Q: The target is Prp, the ribosomal processing cysteine protease from Bacillota.

Target sequence: MIKVKIKKDKNSHIIEYRVYGHAGFDEYGKDIVCSAVSALTQAVVIGLKEVAGIEIDYSVNGDALRCSLPPLEDYKRREADILLNTMCLALDNIKSSYPSNLTVIEEEV

Starting minibinder: DDDDDDDDDNERLVEVAFDSAILAMRHIKSISDNEEATRYAYYIIVETALRIAKALGVDFEEALEDFRERMKEIIGEDEAEELFRRAMRRVQ

Predicted starting complex, target first:
């Protein structure tokens, strides 16, 4: 089972996500859900860093991925929100197809 | 209703989504030897990018064509056309 934790600020903007289970690069290709979640969460890391030019705090420790965002100016925040919120919609799509394989948890700080 | 300022901003957001998807597809291709898992990952990435574009409501025919052509470079013409058509149907 893969677990995704979404951290939101008081304005409901996603400021961090974590992926637990076999979502790392080494586990890609082992099963279809692990591959899809890994691809999706990595696509968002790539988009935030390489396309939007955001200085993210990104790490993979053991079998957990963490992506955290700094405070952002409005135009960067909007680019980040598009990528992050679409990630969540895509995760809901995966969960709909594989409800026993994926859990998504949201928390506010 | 369309505003000129909103269209310019939304065009940039579509560019972010498509460029991010292409980079992700290249990464997946470079590390995967499981065709079924790779094909599903490509589909999720492409569908996600197209959902962003539809939600933004931009006239994106040129961006969409560019995106299709770049997909062909990664996964080949037949696979890219099939994947693109399938993802467009799901988004609509």
């Amino acid at each position: 089972m893969i677990k995704v934790k979404i951290k939101k600020d008081k304005n409901s903007h996603i400021i961090e996500y974590r992926v637990y289970g076999h979502a790392g690069f080494d586990e890609y290709g082992k099963d279809i859900v692990c591959s899809a979640v890994s691809a999706l969460t990595q696509a968002v890391v790539i988009g935030l860093k390489e396309v939007a030019g955001i200085e993210i705090d990104y790490s993979v420790n053991g079998d957990a991925l963490r992506c955290s965002l700094p405070p952002l100016e409005d135009y960067k925040r909007r680019e980040a929100d598009i990528l992050l919120n679409t990630m969540c919609l895509a995760l809901d799509n995966i969960k709909s197809s594989y409800p026993s394989n994926l859990t998504v948890i949201e928390e506010e700080v | 209703d369309d505003d000129d300022d909103d269209d310019d901003d939304n065009e940039r957001l579509v560019e972010v989504a498509f460029d991010s998807a292409i980079l992700a597809m290249r990464h997946i291709k470079s590390i995967s030897d499981n065709e079924e898992a790779t094909r599903y990952a490509y589909y999720i990435i492409v569908e996600t990018a197209l959902r962003i574009a539809k939600a933004l409501g931009v006239d994106f025919e040129e961006a969409l064509e560019d995106f299709r052509e770049r997909m062909k470079e990664i996964i080949g013409e037949d696979e890219a056309e099939e994947l693109f058509r399938r993802a467009m149907r799901r988004v609509q």

A: All structures and binding outcomes discussed here are computed, not measured.

Q: The first step combines S20A and H27F in binder helix 2 with E47K in helix 3. S20 grazes target G47, V51 and L83, H27 rests on target I46, and E47 hydrogen-bonds to target N93. Is that beneficial, detrimental or neutral?

A: Detrimental, by prediction, with no reliable bound pose. Reversing the charge beside target N93 may disturb that hydrogen bond, though any of the substitutions could be responsible.

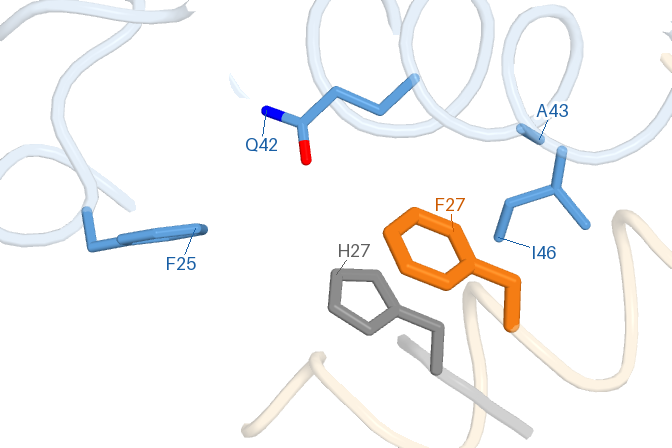
H27F beside target F25, Q42, A43 and I46, with the old side chain gray, the new one orange and target residues blue. These views use one predicted model apiece and draw its polar contacts as dashes; a bond that most other predictions lack is treated as absent in the text.

Q: Binder S20 only skims the target, while T48 in helix 3 sits against target T86. Does S20I with T48F reduce the binder's hold?

A: Yes, the predicted hold is reduced, and the binder's placement is uncertain. Both side chains grow, so crowding is plausible.

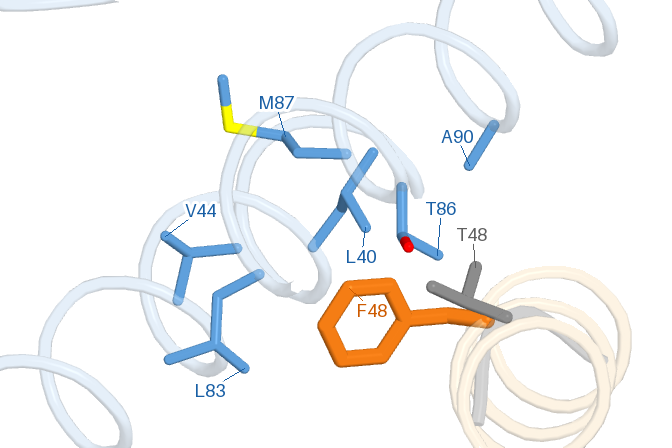
T48F among target L40, V44, L83, T86, M87 and A90.

Q: In helix 2, L13 lies against target R78, E79 and I82, and L23 against target I46. Would an L13K, L23M variant bind less well than the current lead?

A: Yes, it is expected to, and no dependable pose emerges. Lysine might be unwelcome beside the target's positive R78 and nonpolar I82.

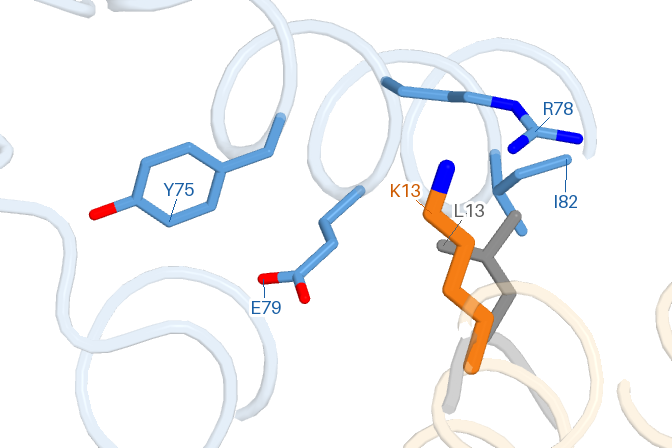
L13K, overlaid on the earlier design's pose, near target Y75, R78, E79 and I82.

Q: In helix 3, A37 brushes target Y28, G29 and S35, and L56 just reaches target I82. In which direction do A37L and L56K push binding?

A: Downward, in the prediction. The new contacts are unresolved, but leucine may need more room than the target loop allows.

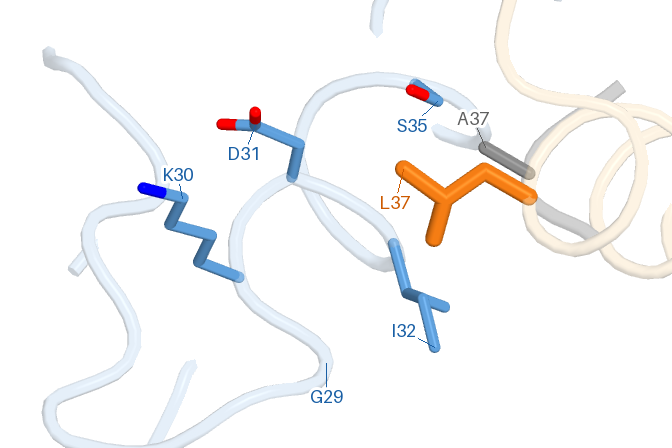
A37L with target G29, K30, D31, I32 and S35.

Q: Next come L13M, S32G and N34V. L13 meets target R78, E79 and I82; in the binder's loop, S32 touches target Y28 and N34 hydrogen-bonds to the backbone of target G29. Is binding up, down or flat?

A: Down, as modelled, without a trustworthy pose. Valine's side chain cannot hydrogen-bond, and glycine may loosen the loop.

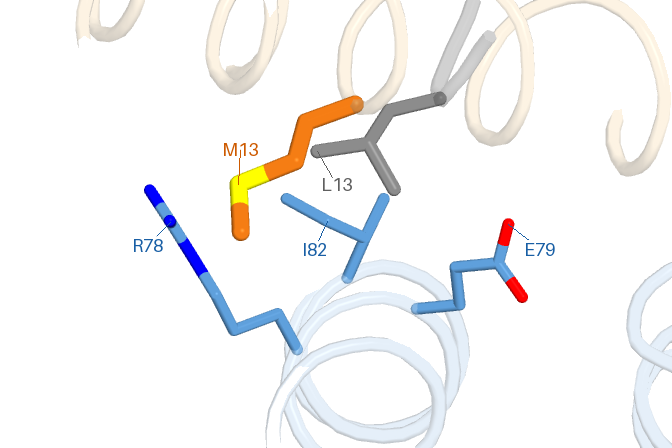
L13M beside target R78, E79 and I82.

Q: R12 in helix 2 forms a salt bridge with target E79 and a hydrogen bond to the backbone of target V51. Binder T48 contacts target T86. What's the verdict on R12I with T48S?

A: Unfavourable, with weaker predicted binding and no settled pose. Isoleucine can make neither of arginine's polar interactions, which may contribute.

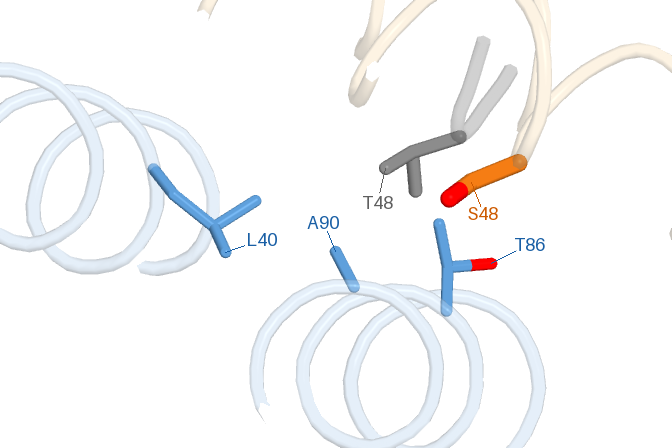
T48S near target L40, T86 and A90.

Q: D9 in helix 2 pairs with the charge of target R78, A37 skims target Y28, G29 and S35, and T48 meets target T86. Which label fits D9E, A37V and T48S together: beneficial, detrimental or neutral?

A: Detrimental, the prediction says. These are modest chemical changes, and without a reliable pose the contacts offer no explanation.

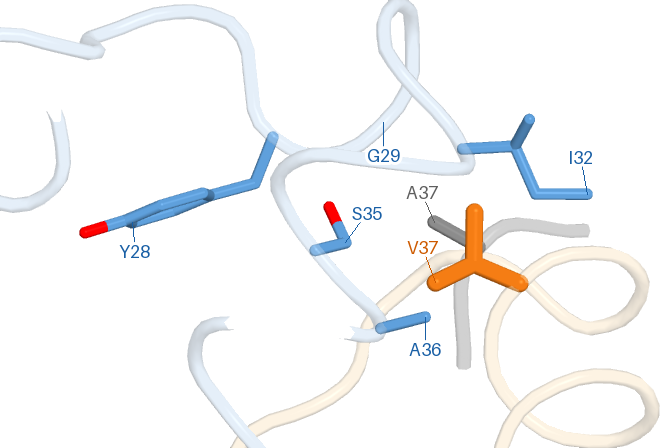
A37V with target Y28, G29, I32, S35 and A36.

Q: In helix 2, N10 grazes target R78, while L23 and A24 rest on target I46 and A43. Loop residue N34 bonds to target G29. Do N10S, L23D, A24Q and N34R loosen the hold?

A: Yes, the computed hold weakens, and the arrangement is unclear. Putting charged or polar groups against the target's nonpolar I46 and A43 could be costly.

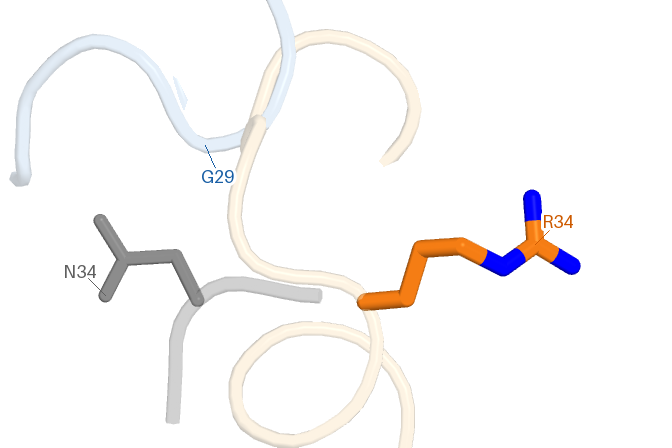
N34R, overlaid on the earlier design's pose, near target G29.

Q: D19 in helix 2 touches target V51, and Y40 in helix 3 spans target I32, A36 and Y98. Would D19S with Y40L bind less well than the current lead?

A: Yes, less well by prediction, with no convincing pose. Leucine may not cover the surface that the aromatic ring does. The starting design remains the current lead.

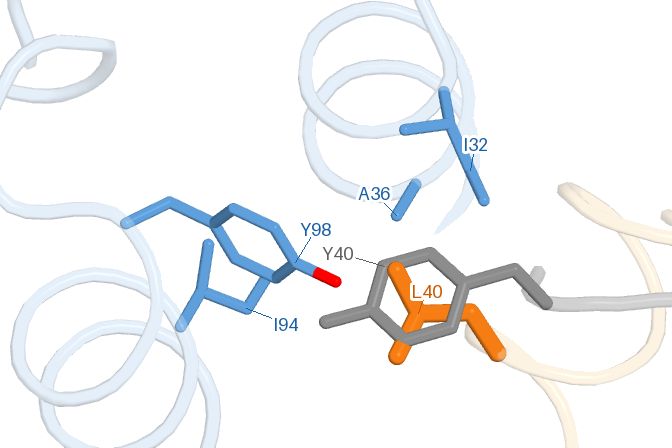
Y40L among target I32, A36, I94 and Y98.

Q: In helix 3, T48 leans on target T86, and I52 on target I82 and T86. Which way do T48A and I52Q move binding?

A: Upward, as predicted, and both are carried forward. A48 fits against target T86 and A90. Q52 hydrogen-bonds to the backbone of target I82 and lies along I82, T86 and L89, although binder I44 loses contact with target L40. A small side chain near a longer hydrogen-bond donor may suit this target helix, but their contributions cannot be separated.

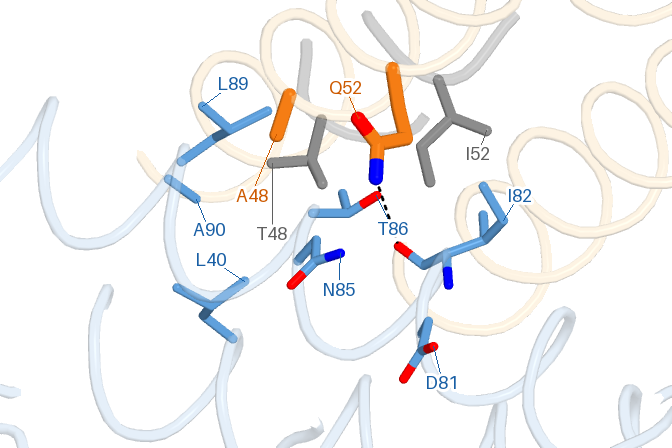
I52Q and T48A with target L40, I82, N85, T86, L89 and A90.

Q: Now take A24K, N34H, R51I and Q52M. A24 and helix 3's R51 lightly touch target A43 and L89, respectively, while N34 and Q52 bond to the target backbone at G29 and I82. Up, down or flat?

A: Sharply down in the prediction, with no credible pose. Methionine cannot replace glutamine's hydrogen bond, and lysine may bury a charge near target A43.

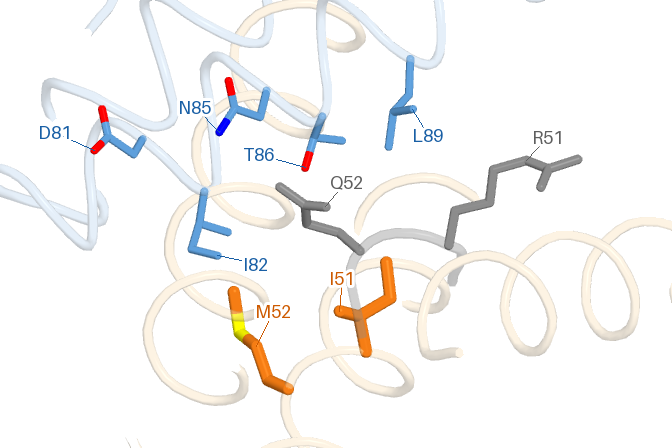
Q52M and R51I, overlaid on the earlier design's pose, near target D81, I82, N85, T86 and L89.

Q: In the current lead, L23 contacts target I46 and V51, and E47 bonds to target N93. What's the verdict on L23W with E47D?

A: Neutral. Predicted binding is about unchanged, so the pair is not kept. W23 retains target I46 but not V51, and D47 still bonds to target N93. Binder R51 settles on target L89, and Q52 gains a hydrogen bond to target T86. The gains and losses may cancel.

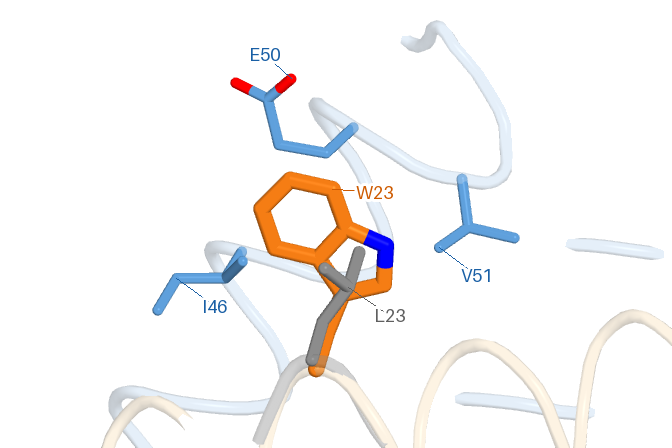
L23W beside target I46, E50 and V51.

Q: Binder H27 rests on target I46, and E47 bonds to target N93. Is H27Y with E47D beneficial, detrimental or neutral?

A: Beneficial, as modelled, and this becomes the current lead. Y27 keeps target I46 and adds packing and a hydrogen bond with target Q42. D47 retains its bond, and binder R51 meets target L89. Since E47D also appears in the neutral pair, tyrosine's longer reach and hydroxyl are a plausible explanation, though H27Y is not tested alone.

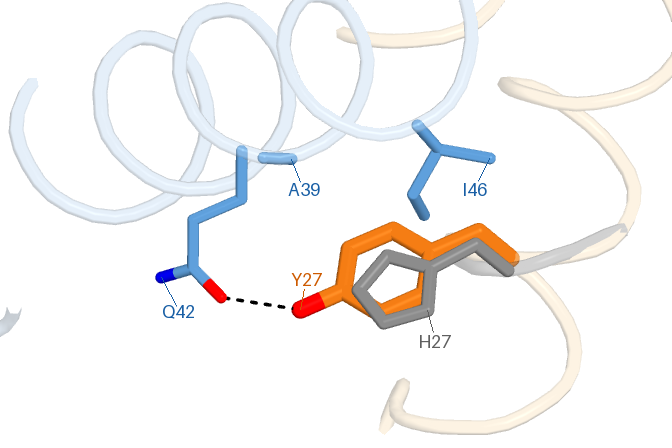
H27Y with target A39, Q42 and I46.

Q: Along helix 2, D9 forms a salt bridge with target R78, A17 hardly reaches target I82, and L23 touches target I46. In which direction do D9P, A17I and L23V push binding?

A: Strongly upward, by prediction, and all are retained. P9 has no lasting target contact, I17 presses on target I82, and V23 keeps target I46. Binder Y27, A48 and Q52 gain packing against target A43, L89 and T86, respectively. A closer nonpolar fit may outweigh the lost salt bridge.

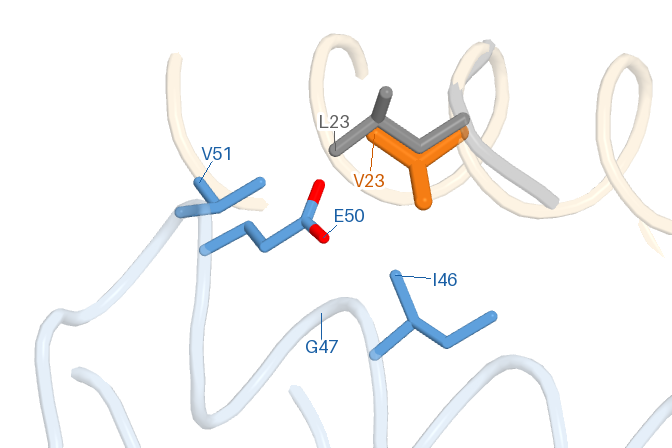
L23V near target I46, G47, E50 and V51.

Q: Binder V23 touches target I46, and I44 in helix 3 nestles against target A90, N93 and I94. Would V23F with I44S bind less well than the current lead?

A: Yes, far less well in the prediction. F23 finds no stable contact, and S44 keeps only target N93. Binder Y40 trades target A36 for S97, I45 gains target L40, and Q52 loses its bond to target T86. Serine probably leaves a nonpolar patch unfilled, though phenylalanine may share the blame.

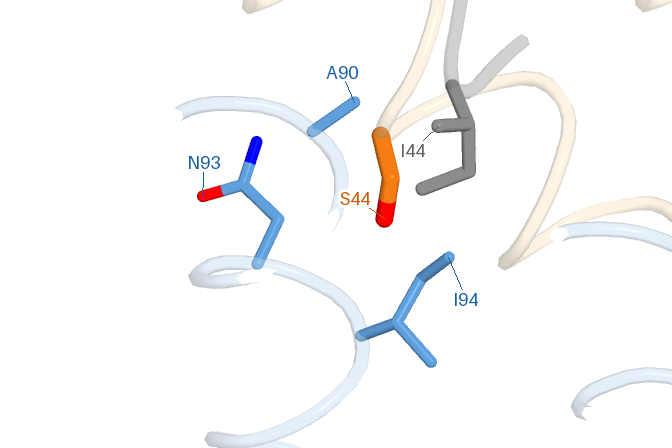
I44S beside target A90, N93 and I94.

Q: Consider A24M, I44L, I45L and D47E. A24 skims target A43; in helix 3, I44 meets target A90, N93 and I94, I45 grazes target L40, and D47 bonds to target N93. Up, down or flat?

A: Up, as computed, and all enter the current lead. M24 reaches target A43, V44 and T86, L45 sits against target L40, and L44 and E47 preserve their predecessors' contacts. Binder I28 also gains target L40, while V23 shifts from target I46 to E50 and V51. Binder L13 and V16 lose target I82 and L83, respectively. Fuller hydrophobic packing between the target helices may more than compensate.

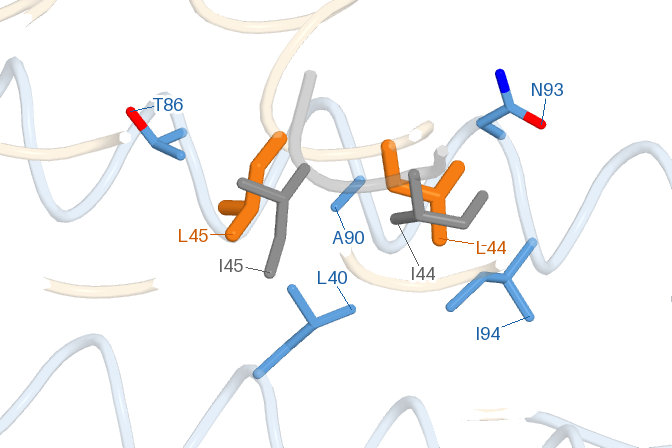
I44L and I45L with target L40, T86, A90, N93 and I94.

Q: Binder V23 now lies on target E50 and V51, A37 on target I32 and S35, and L44 on target A90, N93 and I94. What's the verdict on V23F, A37V and L44S?

A: Unfavourable, with much weaker predicted binding and no reliable pose. F23 and S44 again accompany a large drop, suggesting that one or both fit poorly; V37 might add crowding.

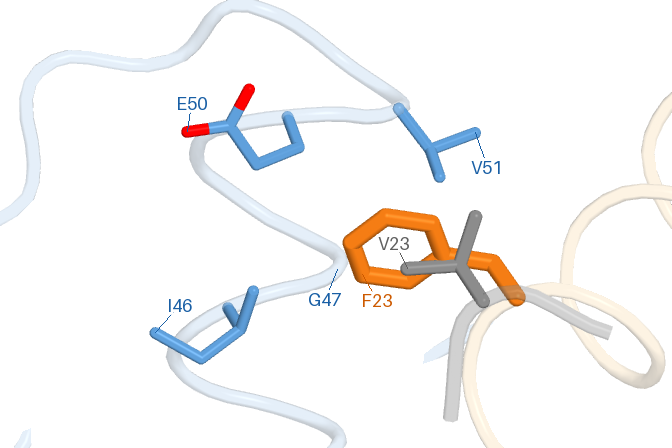
V23F near target I46, G47, E50 and V51.

Q: Binder V23 contacts target E50 and V51, M24 spans target A43, V44 and T86, L45 meets target L40, and R51 brushes target L89. Are V23Y, M24A, L45I and R51H together beneficial, detrimental or neutral?

A: Strongly detrimental, by prediction. Y23 adds target I46, A24 keeps only target A43, and I45 and H51 touch what their predecessors do. Binder S20 and I28 lose target L83 and L40, V16 swaps target I82 for L83, and Y40 and L44 gain target I32 and L40. Emptying the space methionine fills is a plausible cost, but it is not isolated.

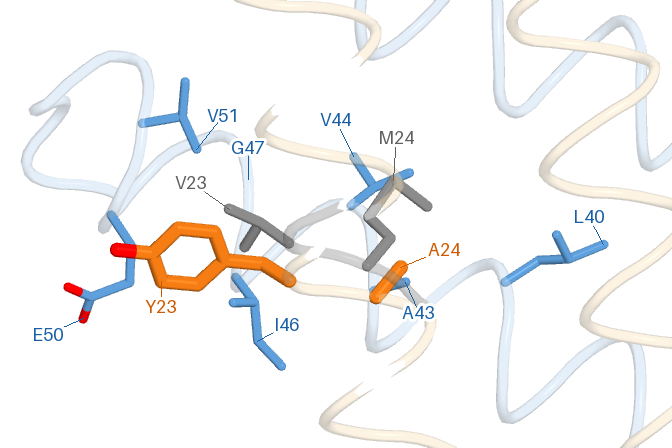
V23Y and M24A among target L40, A43, V44, I46, E50 and V51.

Q: Which design comes out best overall?

A: The one carrying D9P, A17I, L23V, A24M, H27Y, I44L, I45L, T48A and I52Q, with position 47 back at glutamate. It is predicted to bind far better than the start, with a confidently modelled interface.

Final sequence: DDDDDDDDPNERLVEVIFDSAIVMMRYIKSISDNEEATRYAYYLLVEAALRQAKALGVDFEEALEDFRERMKEIIGEDEAEELFRRAMRRVQ

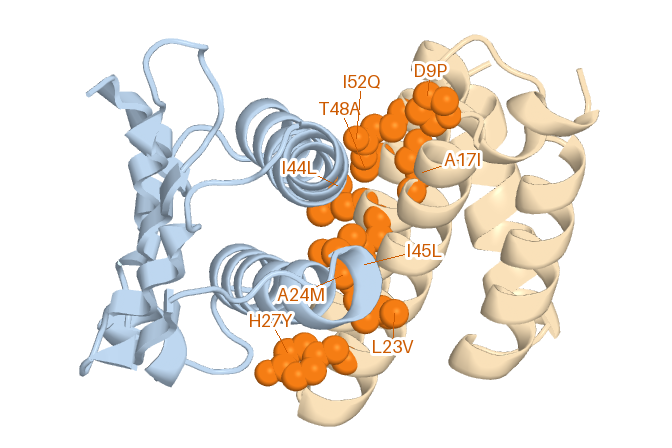
The final complex, with the target pale blue, the binder pale orange and side chains that differ from the start as orange spheres.

Q: What does this target want from a binder?

A: The predictions favour a well-filled nonpolar centre. Binder M24 spans target A43, V44 and T86; I28 and L45 cover target L40; L44 meets target A90 and I94; and I17 rests on target I82. Compact side chains at binder positions 23, 37 and 48 accompany aromatic ones, with Y27 against target Q42, A43 and I46, and Y40 against target A36, I94 and Y98.

Around that centre, they favour polar partners: binder R12 for target E79 and the V51 backbone, N10 for target R78, an acid at 47 for target N93, and Q52 for target N85, T86 and the I82 backbone.

They disfavour combinations that put serine at binder position 44, phenylalanine at 23 or 48, polar groups at 24 or extra bulk at 37, or that remove R12, Y40 or Q52. Because substitutions come in groups, each single-position preference remains an inference.